# Substitutions in a minibinder against microsporidian eL22

The target is large ribosomal subunit protein eL22 from Microsporidia.

Target sequence: MTAASEKTTRRFTIDCTKPASDSLISPSDLGAFLQQKIKCYTGKKEKLLHINANGNIVEVDVTGGFIGKQGLKWQIGRFLHMKKLRAFIKIFAQGLDGFELRYINVEEGKEE

Starting binder: ESILEDFLDQMEAMMDDAQELMARYKRLLKSGELTEEEFAEKREFMTSLSKVMIERIKEFIKLVKENQ

Predicted starting complex, target first:
Amino acid sequence: MTAASEKTTRRFTIDCTKPASDSLISPSDLGAFLQQKIKCYTGKKEKLLHINANGNIVEVDVTGGFIGKQGLKWQIGRFLHMKKLRAFIKIFAQGLDGFELRYINVEEGKEE
Amino acid sequence: ESILEDFLDQMEAMMDDAQELMARYKRLLKSGELTEEEFAEKREFMTSLSKVMIERIKEFIKLVKENQ
């Protein structure tokens, strides 16, 4: 048997510090939402998608590349929409694989 | 739950109006119809107003959660 290609795990982070400290969102609820809504093409979701709310940071470990940064951003936006907070909380990029949730400034407008 | 949704819908409409007004002030600054000083005054007022709106949202959500 030749060696198979090794699957890689990519960690995304979602920094919810501001809205979570104000009790507008729950990092654990966001994590549960993402676990439910992100589709994995195999029946091995627990091995390929692992989500942990570590305080106010939601850590999303993706093995096998079945979702990327833009797909994850879209899912975060869906969560905010469901909570009716999308107009008030903006999703900023934070590094290569991170996001930060911050309150909108009236000058920034709607950049969804 | 319905009361929270109605409140948030109302706050979203107010925030949309505030953002549109800021966009209008930026256009007036570029056209020269507002001076830099006048624009700065309007920006400060609108920024303060939006912060008040965010604080009202925080307070309302806290009250809803305390009554569950």
């Amino acid at each position: 048997m030749t060696a198979a290609s090794e699957k890689t795990t990519r960690r995304f982070t979602i920094d919810c510090t501001k809205p979570a400290s104000d009790s507008l969102i729950s990092p654990s609820d966001l994590g549960a939402f993402l676990q439910q809504k992100i589709k994995c093409y195999t029946g091995k979701k627990e091995k390929l998608l692992h989500i942990n709310a570590n305080g106010n940071i939601v850590e999303v470990d993706v093995t096998g590349g079945f979702i990327g940064k833009q797909g994850l951003k879209w899912q975060i936006g869906r969560f905010l929409h469901m909570k009716k907070l999308r107009a008030f909380i903006k999703i900023f990029a934070q590094g290569l694989d991170g996001f930060e949730l911050r309150y909108i400034n009236v000058e920034e407008g709607k950049e969804e | 739950e319905s009361i929270l949704e109605d409140f948030l819908d109302q706050m979203e409409a107010m925030m949309d109006d505030a953002q549109e007004l800021m966009a209008r002030y930026k256009r007036l600054l570029k056209s020269g119809e507002l001076t830099e000083e006048e624009f700065a005054e309007k920006r400060e007022f609108m920024t303060s107003l939006s912060k008040v709106m965010i604080e009202r949202i925080k307070e309302f959500i806290k009250l809803v959660k305390e009554n569950q």

All structures and binding effects described here are computational predictions, not measurements.

## 1. L8M/I54T/K65M

The starting binder is the first parent sequence. Its Leu8 rests against target Lys84, Ile54 against target Phe88 and Tyr103, and Lys65 hydrogen-bonds to the backbone of target Ser23.

Put simply, L8M/I54T/K65M is predicted to make the binder stick far less tightly, and it is dropped. No reliable pose emerges. Threonine offers the aromatic rings less nonpolar surface and methionine cannot donate lysine's hydrogen bond, so either could contribute.

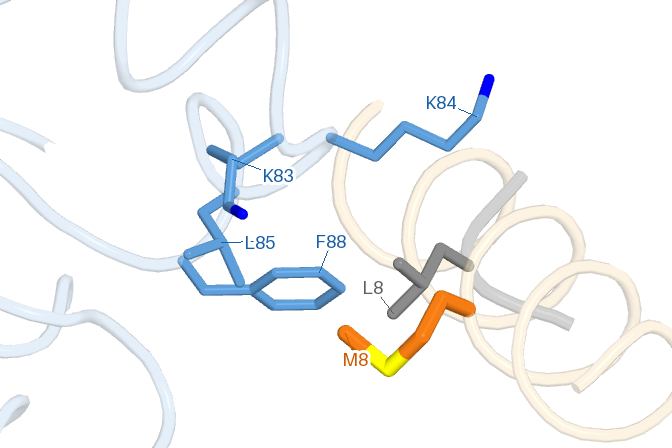
L8M near target Lys83, Lys84, Leu85 and Phe88, with the old side chain gray, the new one orange and target residues blue. Throughout, dashed lines are the polar contacts of just the one model drawn; the discussion ignores those that don't recur across predictions.

## 2. D16N/I57V

Binder Asp16 forms a salt bridge with target Lys110, and binder Ile57 touches target Phe88.

As a variant of the parent sequence, D16N/I57V is a stronger predicted binder and takes its place. Asn16 only grazes Lys110, while Val57 keeps the Phe88 contact. The salt bridge appears dispensable, though the contacts do not explain the gain.

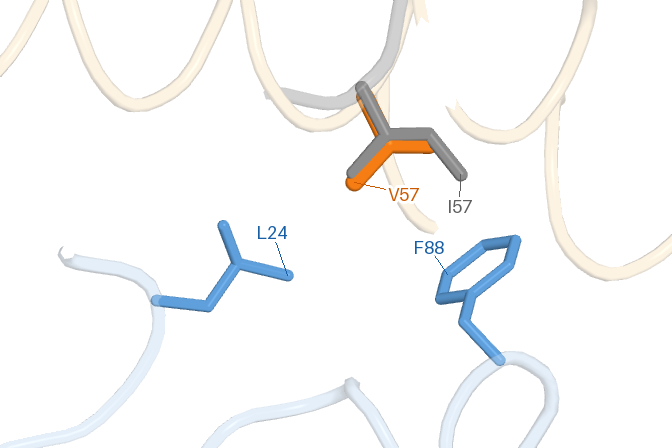
I57V near target Leu24 and Phe88.

## 3. Q19R/R27K/V57N

Binder Gln19 lies against target Val106 and binder Val57 against target Phe88. Binder Arg27 has no persistent partner.

Predicted binding worsens sharply with Q19R/R27K/V57N, so the parent sequence stays. The complex cannot be modelled with confidence. Added charge beside Val106 and a polar amide beside Phe88 are both plausible liabilities.

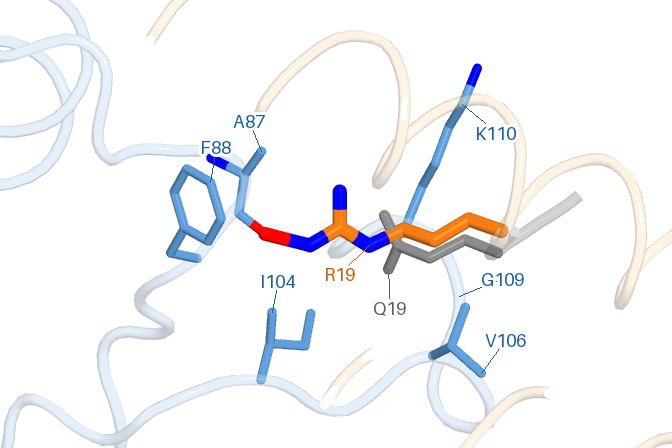
Q19R near target Phe88, Ile104, Val106 and Lys110.

## 4. M11W/M22R/K58H

Binder Met11 touches target Phe88, and Met22 touches target Glu107. Binder Lys58 lies along target Asp22, Leu24 and Tyr103, forming a salt bridge with Asp22.

The bottom line on M11W/M22R/K58H is much poorer predicted binding, and it is discarded. Its placement is uncertain. Tryptophan may crowd Phe88, and the shorter, mostly neutral histidine is unlikely to sustain the salt bridge.

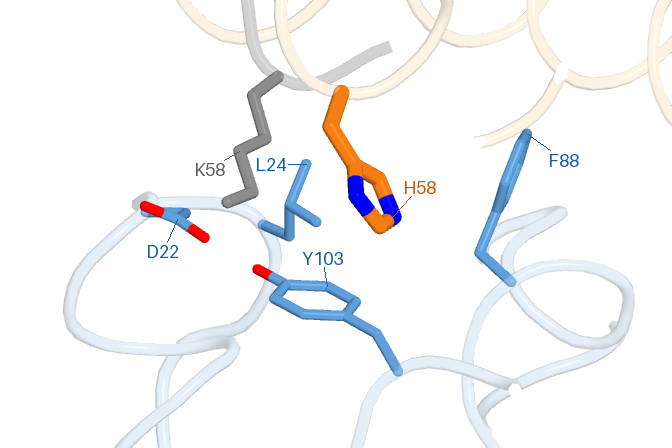
K58H near target Asp22, Leu24, Phe88 and Tyr103.

## 5. E5D/E12A/I61F

Binder Glu5, Glu12 and Ile61 contact target Lys84, Ala87 and Leu24, respectively.

In the E5D/E12A/I61F mutant, predicted binding is enhanced, making it the parent sequence. Asp5 retains Lys84, and Ala12 brushes Ala87 and Phe88. Phe61 spans target Leu24 and Leu85, while binder Lys58 loses Leu24. A ring covering both leucines is a plausible source of the gain, although it is not tested alone.

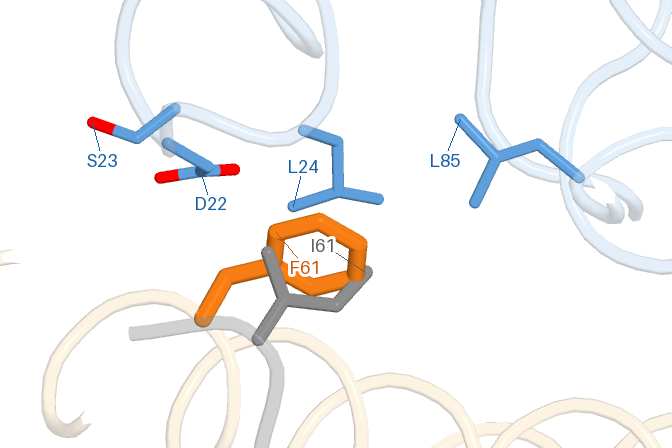
I61F near target Asp22, Ser23, Leu24 and Leu85.

## 6. L8K/I54A/K58R

Binder Leu8 meets target Lys84, and Ile54 meets target Phe88 and Tyr103. Binder Lys58 touches Tyr103 and pairs with target Asp22.

Applied to this binder, L8K/I54A/K58R is predicted to be highly detrimental and is not kept. No dependable pose results. Lys8 may repel Lys84, and alanine, like threonine earlier, may leave position 54 underfilled. Arginine preserves the charge at 58, but its own effect is unresolved.

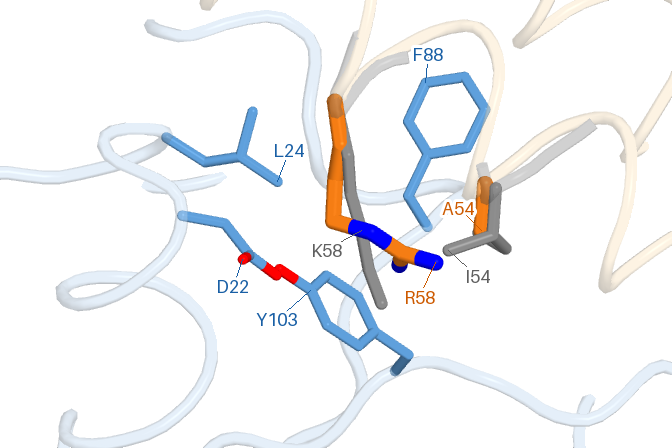
K58R and I54A near target Asp22, Leu24, Phe88 and Tyr103.

## 7. M15F/V57K/F61Y

Binder Met15 contacts target Phe88 and Ile104, Val57 contacts Phe88, and Phe61 covers target Leu24 and Leu85.

M15F/V57K/F61Y is expected to grip the target far less tightly, so the parent sequence stands. The binder has no convincing placement. Lysine, like asparagine before it, brings a polar group to position 57, probably unwelcome beside Phe88. The rigid Phe15 ring or the Tyr61 hydroxyl may also fit poorly.

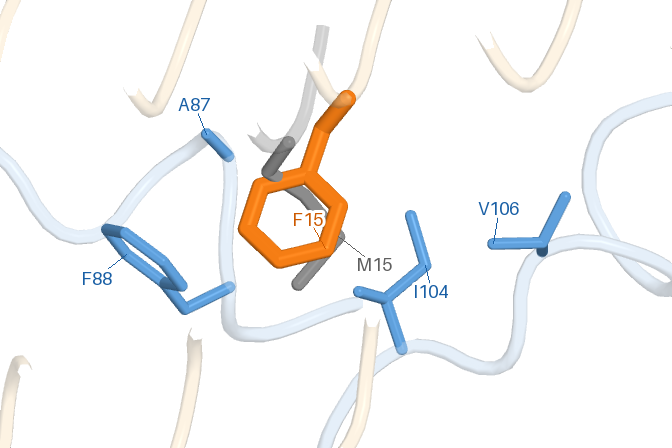
M15F near target Ala87, Phe88, Ile104 and Val106.

## 8. L8D/R43Y/F61V

Binder Leu8 sits against target Lys84, Arg43 forms a salt bridge with target Glu107, and Phe61 touches target Leu24 and Leu85.

Relative to the parent sequence, L8D/R43Y/F61V is a much weaker predicted binder and is set aside. The modelled pose is unreliable. Positions 8 and 61 both lose nonpolar surface and position 43 loses its charge, so several causes are possible.

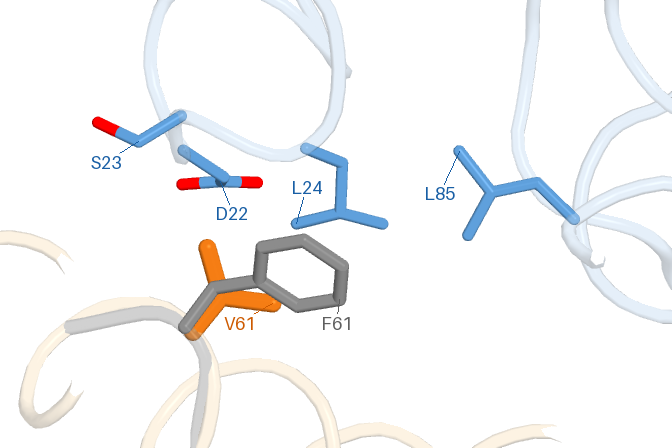
F61V laid onto the earlier design's pose, near target Asp22, Ser23, Leu24 and Leu85.

## 9. M14K/V52G

Neither Met14 in the binder's first helix nor Val52 in its second holds a steady target contact.

With M14K/V52G, predicted binding improves, and both substitutions carry forward. Lys14 and Gly52 also make no lasting contact. The interface offers no explanation, though an indirect effect on the helices is possible.

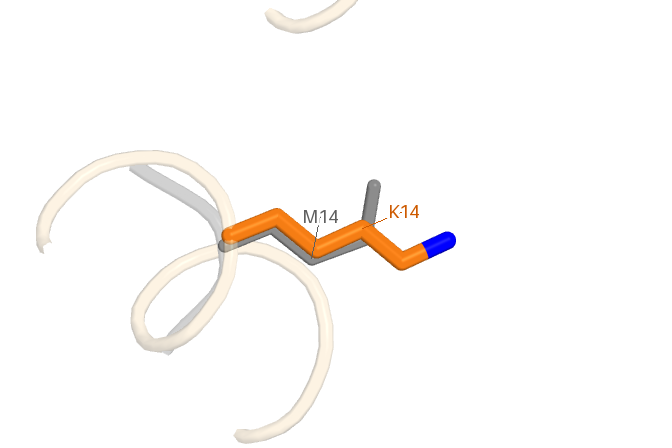
M14K, with no target residue close enough to be drawn.

## 10. R43M/F61L

Binder Arg43 pairs with target Glu107, and binder Phe61 reaches target Leu24 and Leu85.

For R43M/F61L, the bottom line is a steep drop in predicted binding, leaving the parent sequence unchanged. Met43 touches Glu107 without a salt bridge, and Leu61 reaches only Leu24. Binder Gln19 gains target Ile104, while binder Met22 loses Glu107. The missing charge pair and the uncovered Leu85 could both matter.

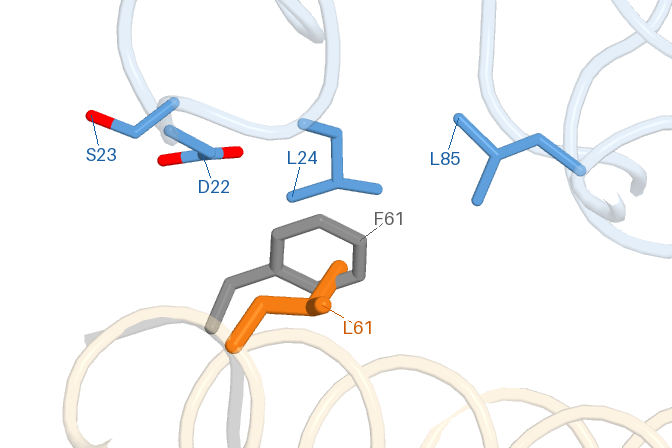
F61L near target Asp22, Ser23, Leu24 and Leu85.

## 11. M15R/F61I

Binder Met15 lies against target Phe88 and Ile104, and binder Phe61 against target Leu24 and Leu85.

The M15R/F61I mutant has greatly diminished predicted binding and is rejected. Arg15 keeps Ile104 and hydrogen-bonds to the backbone of target Ala87, but gives up Phe88. Ile61 loses Leu85. Binder Lys58 regains Leu24, and binder Gln19 loses a hydrogen bond to the backbone of target Gly109. The new polar bond seems a poor trade for the nonpolar contacts.

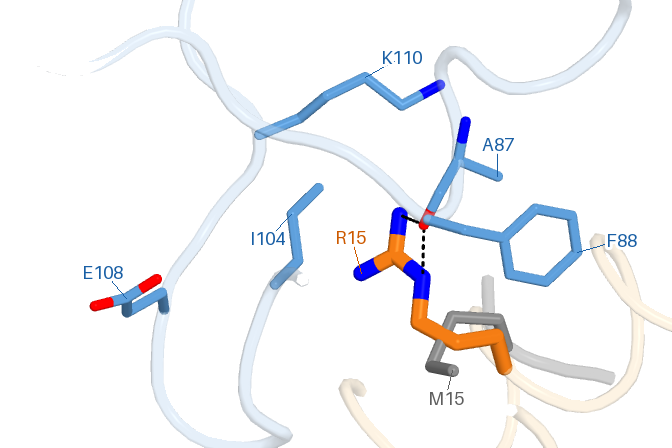
M15R near target Ala87, Phe88, Ile104, Glu108 and Lys110.

## 12. M11Q/A18F/Q19E

Binder Met11 touches target Phe88, and Ala18 skims target Val106. Binder Gln19 contacts Val106 and hydrogen-bonds to the backbone of target Gly109.

M11Q/A18F/Q19E is predicted to be detrimental to binding and goes no further. Gln11 still meets Phe88, and Phe18 only skims Val106. Glu19 trades both earlier contacts for target Ile104, and binder Met22 loses target Glu107. Greater polarity at positions 11 and 19 may suit these nonpolar partners poorly.

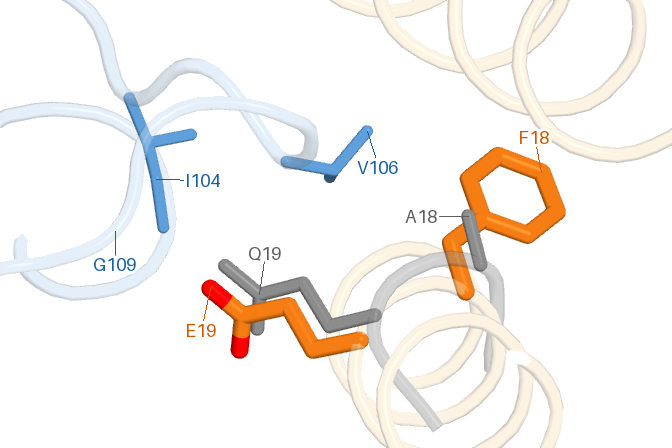
Q19E and A18F near target Ile104, Val106 and Gly109.

## 13. D5E/A18Q

Binder Asp5 touches target Lys84, and binder Ala18 lies at the fringe of target Val106.

In short, D5E/A18Q makes the modelled binder stick less tightly, and it is not retained. Glu5 keeps Lys84, while Gln18 has no steady partner. Binder Met15, Gln19 and Met22 lose their links to target Ile104, Gly109 and Glu107, respectively, suggesting a small shift of the first helix.

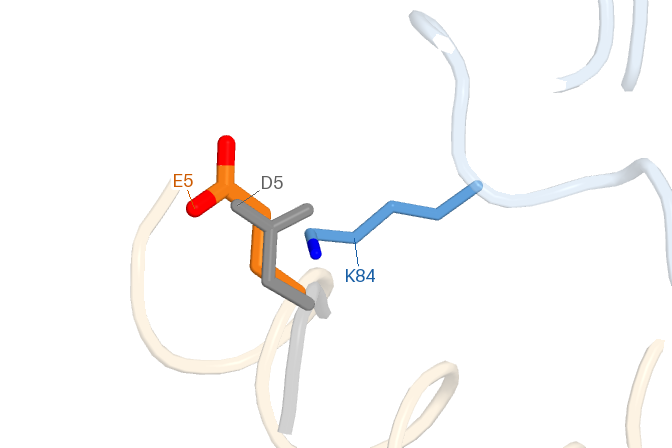
D5E near target Lys84.

## 14. A13P/Q19M/L29H

Binder Gln19 contacts target Val106 and the backbone of target Gly109. Binder Ala13 and Leu29 have no regular target partners.

As a variant, A13P/Q19M/L29H is a stronger predicted binder and becomes the parent sequence. Met19 touches both target Ile104 and Val106, while Pro13 and His29 remain unengaged. Binder Ala12 settles against target Phe88, and Lys26 hydrogen-bonds to the Val106 backbone. Binder Met22 loses target Glu107, and Ser50 loses Val106.

Methionine plausibly suits this nonpolar patch better than the charged arginine and glutamate tried earlier. However, proline can bend a helix and may contribute to the rearrangement.

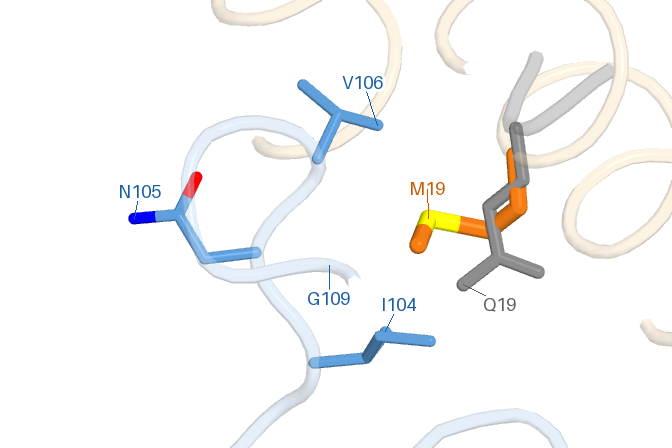
Q19M near target Ile104, Asn105, Val106 and Gly109.

## 15. M15P/R43Q

Binder Met15 contacts target Ala87, Phe88 and Ile104, and binder Arg43 lies against target Glu107.

Computed binding worsens greatly with M15P/R43Q, which is dropped. No trustworthy pose is found. Proline removes a long side chain and may distort a helix that already carries Pro13, while glutamine removes the charge near Glu107.

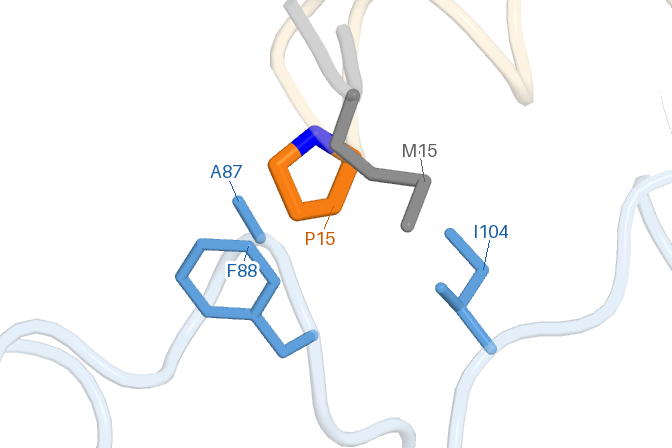
M15P laid onto the earlier design's pose, near target Ala87, Phe88 and Ile104.

## 16. E1Q/T47I

Binder Glu1, at the chain's tip, has no stable contact. Binder Thr47 hydrogen-bonds to target Glu107.

The bottom line on E1Q/T47I is essentially unaffected predicted binding, so the parent sequence remains. Gln1 grazes target Lys84, Ile47 rests against Glu107, and binder Lys26 loses its bond to the target Val106 backbone. Packing may compensate for the lost hydrogen bonds.

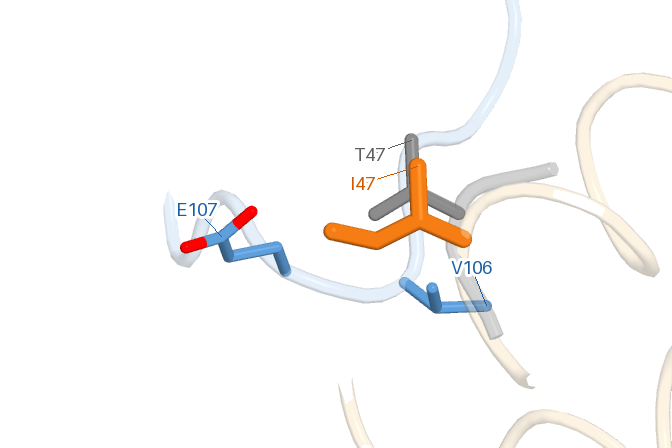
T47I near target Val106 and Glu107.

## 17. E37S/F45Y/T47I

Binder Glu37 and Phe45 make no sustained target contact, while Thr47 bonds to target Glu107.

In the E37S/F45Y/T47I mutant, predicted binding is roughly preserved, and the parent sequence is kept. Ser37 and Tyr45 stay off the interface, and Ile47 touches target Val106 and Glu107. The threonine hydroxyl again appears replaceable.

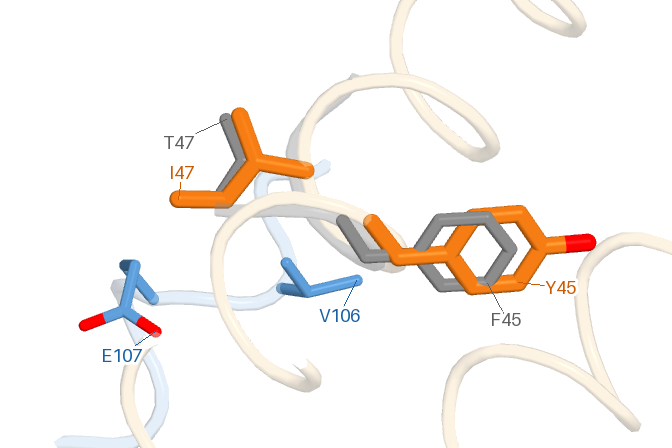
T47I and F45Y, with target Val106 and Glu107.

## 18. E1Q/T47I/S50G

Binder Glu1 has no steady partner, Thr47 bonds to target Glu107, and Ser50 lightly touches target Val106.

Applied to this binder, E1Q/T47I/S50G is predicted to be about neutral and is not adopted. Gln1 is unengaged, Ile47 meets Glu107, and Gly50 remains marginal to Val106. Binder Lys26 again loses its Val106 bond. The similarity to variant 16 suggests that the Ser50 side chain contributes little.

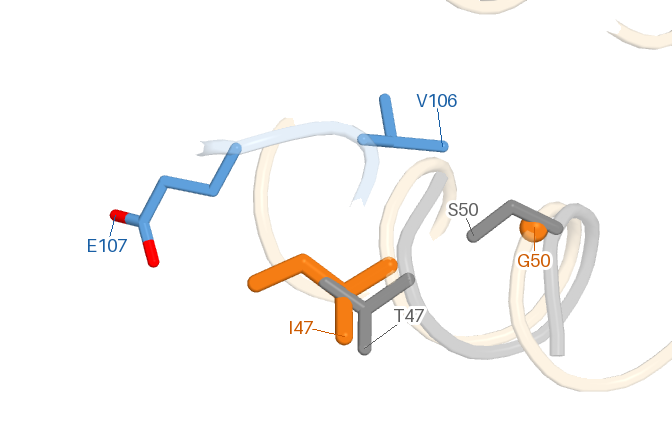
T47I and S50G near target Val106 and Glu107.

## What this target wants from a binder

The best design is variant 14, which accumulates E5D/E12A/A13P/M14K/D16N/Q19M/L29H/V52G/I57V/I61F. It is predicted to bind far better than the starting binder, with a confidently modelled interface.

Final binder: ESILDDFLDQMAPKMNDAMELMARYKRLHKSGELTEEEFAEKREFMTSLSKGMIERVKEFFKLVKENQ

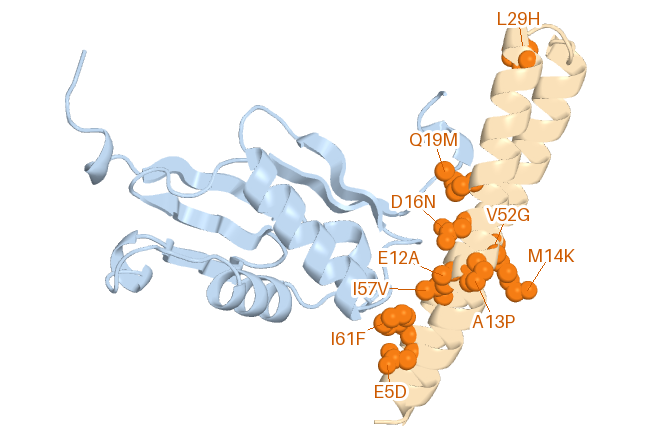
The final complex, with the target pale blue, the binder pale orange and side chains that differ from the start as orange spheres.

The predictions favor a nonpolar face around target Phe88, supplied by binder Leu8, Met11, Ala12, Met15, Ile54 and Val57. On one side, they favor phenylalanine at binder position 61, spanning target Leu24 and Leu85. On the other, they favor flexible methionines at 15 and 19, covering target Ile104 and Val106.

Complementary charges border this face: binder Asp5 and Asp9 by target Lys84, binder Lys58 by target Asp22, and binder Arg43 by target Glu107. Binder Lys26 and Lys65 add hydrogen bonds. A salt bridge from binder position 16 seems unnecessary, position 47 accepts threonine or isoleucine, and position 50 accepts serine or glycine.

The predictions argue against charged or polar replacements at binder positions 8, 11, 15 and 57, charge at 19, smaller side chains at 54 or 61, and replacing Arg43 or Lys58. Because every variant combines substitutions, these preferences for individual positions remain inferences.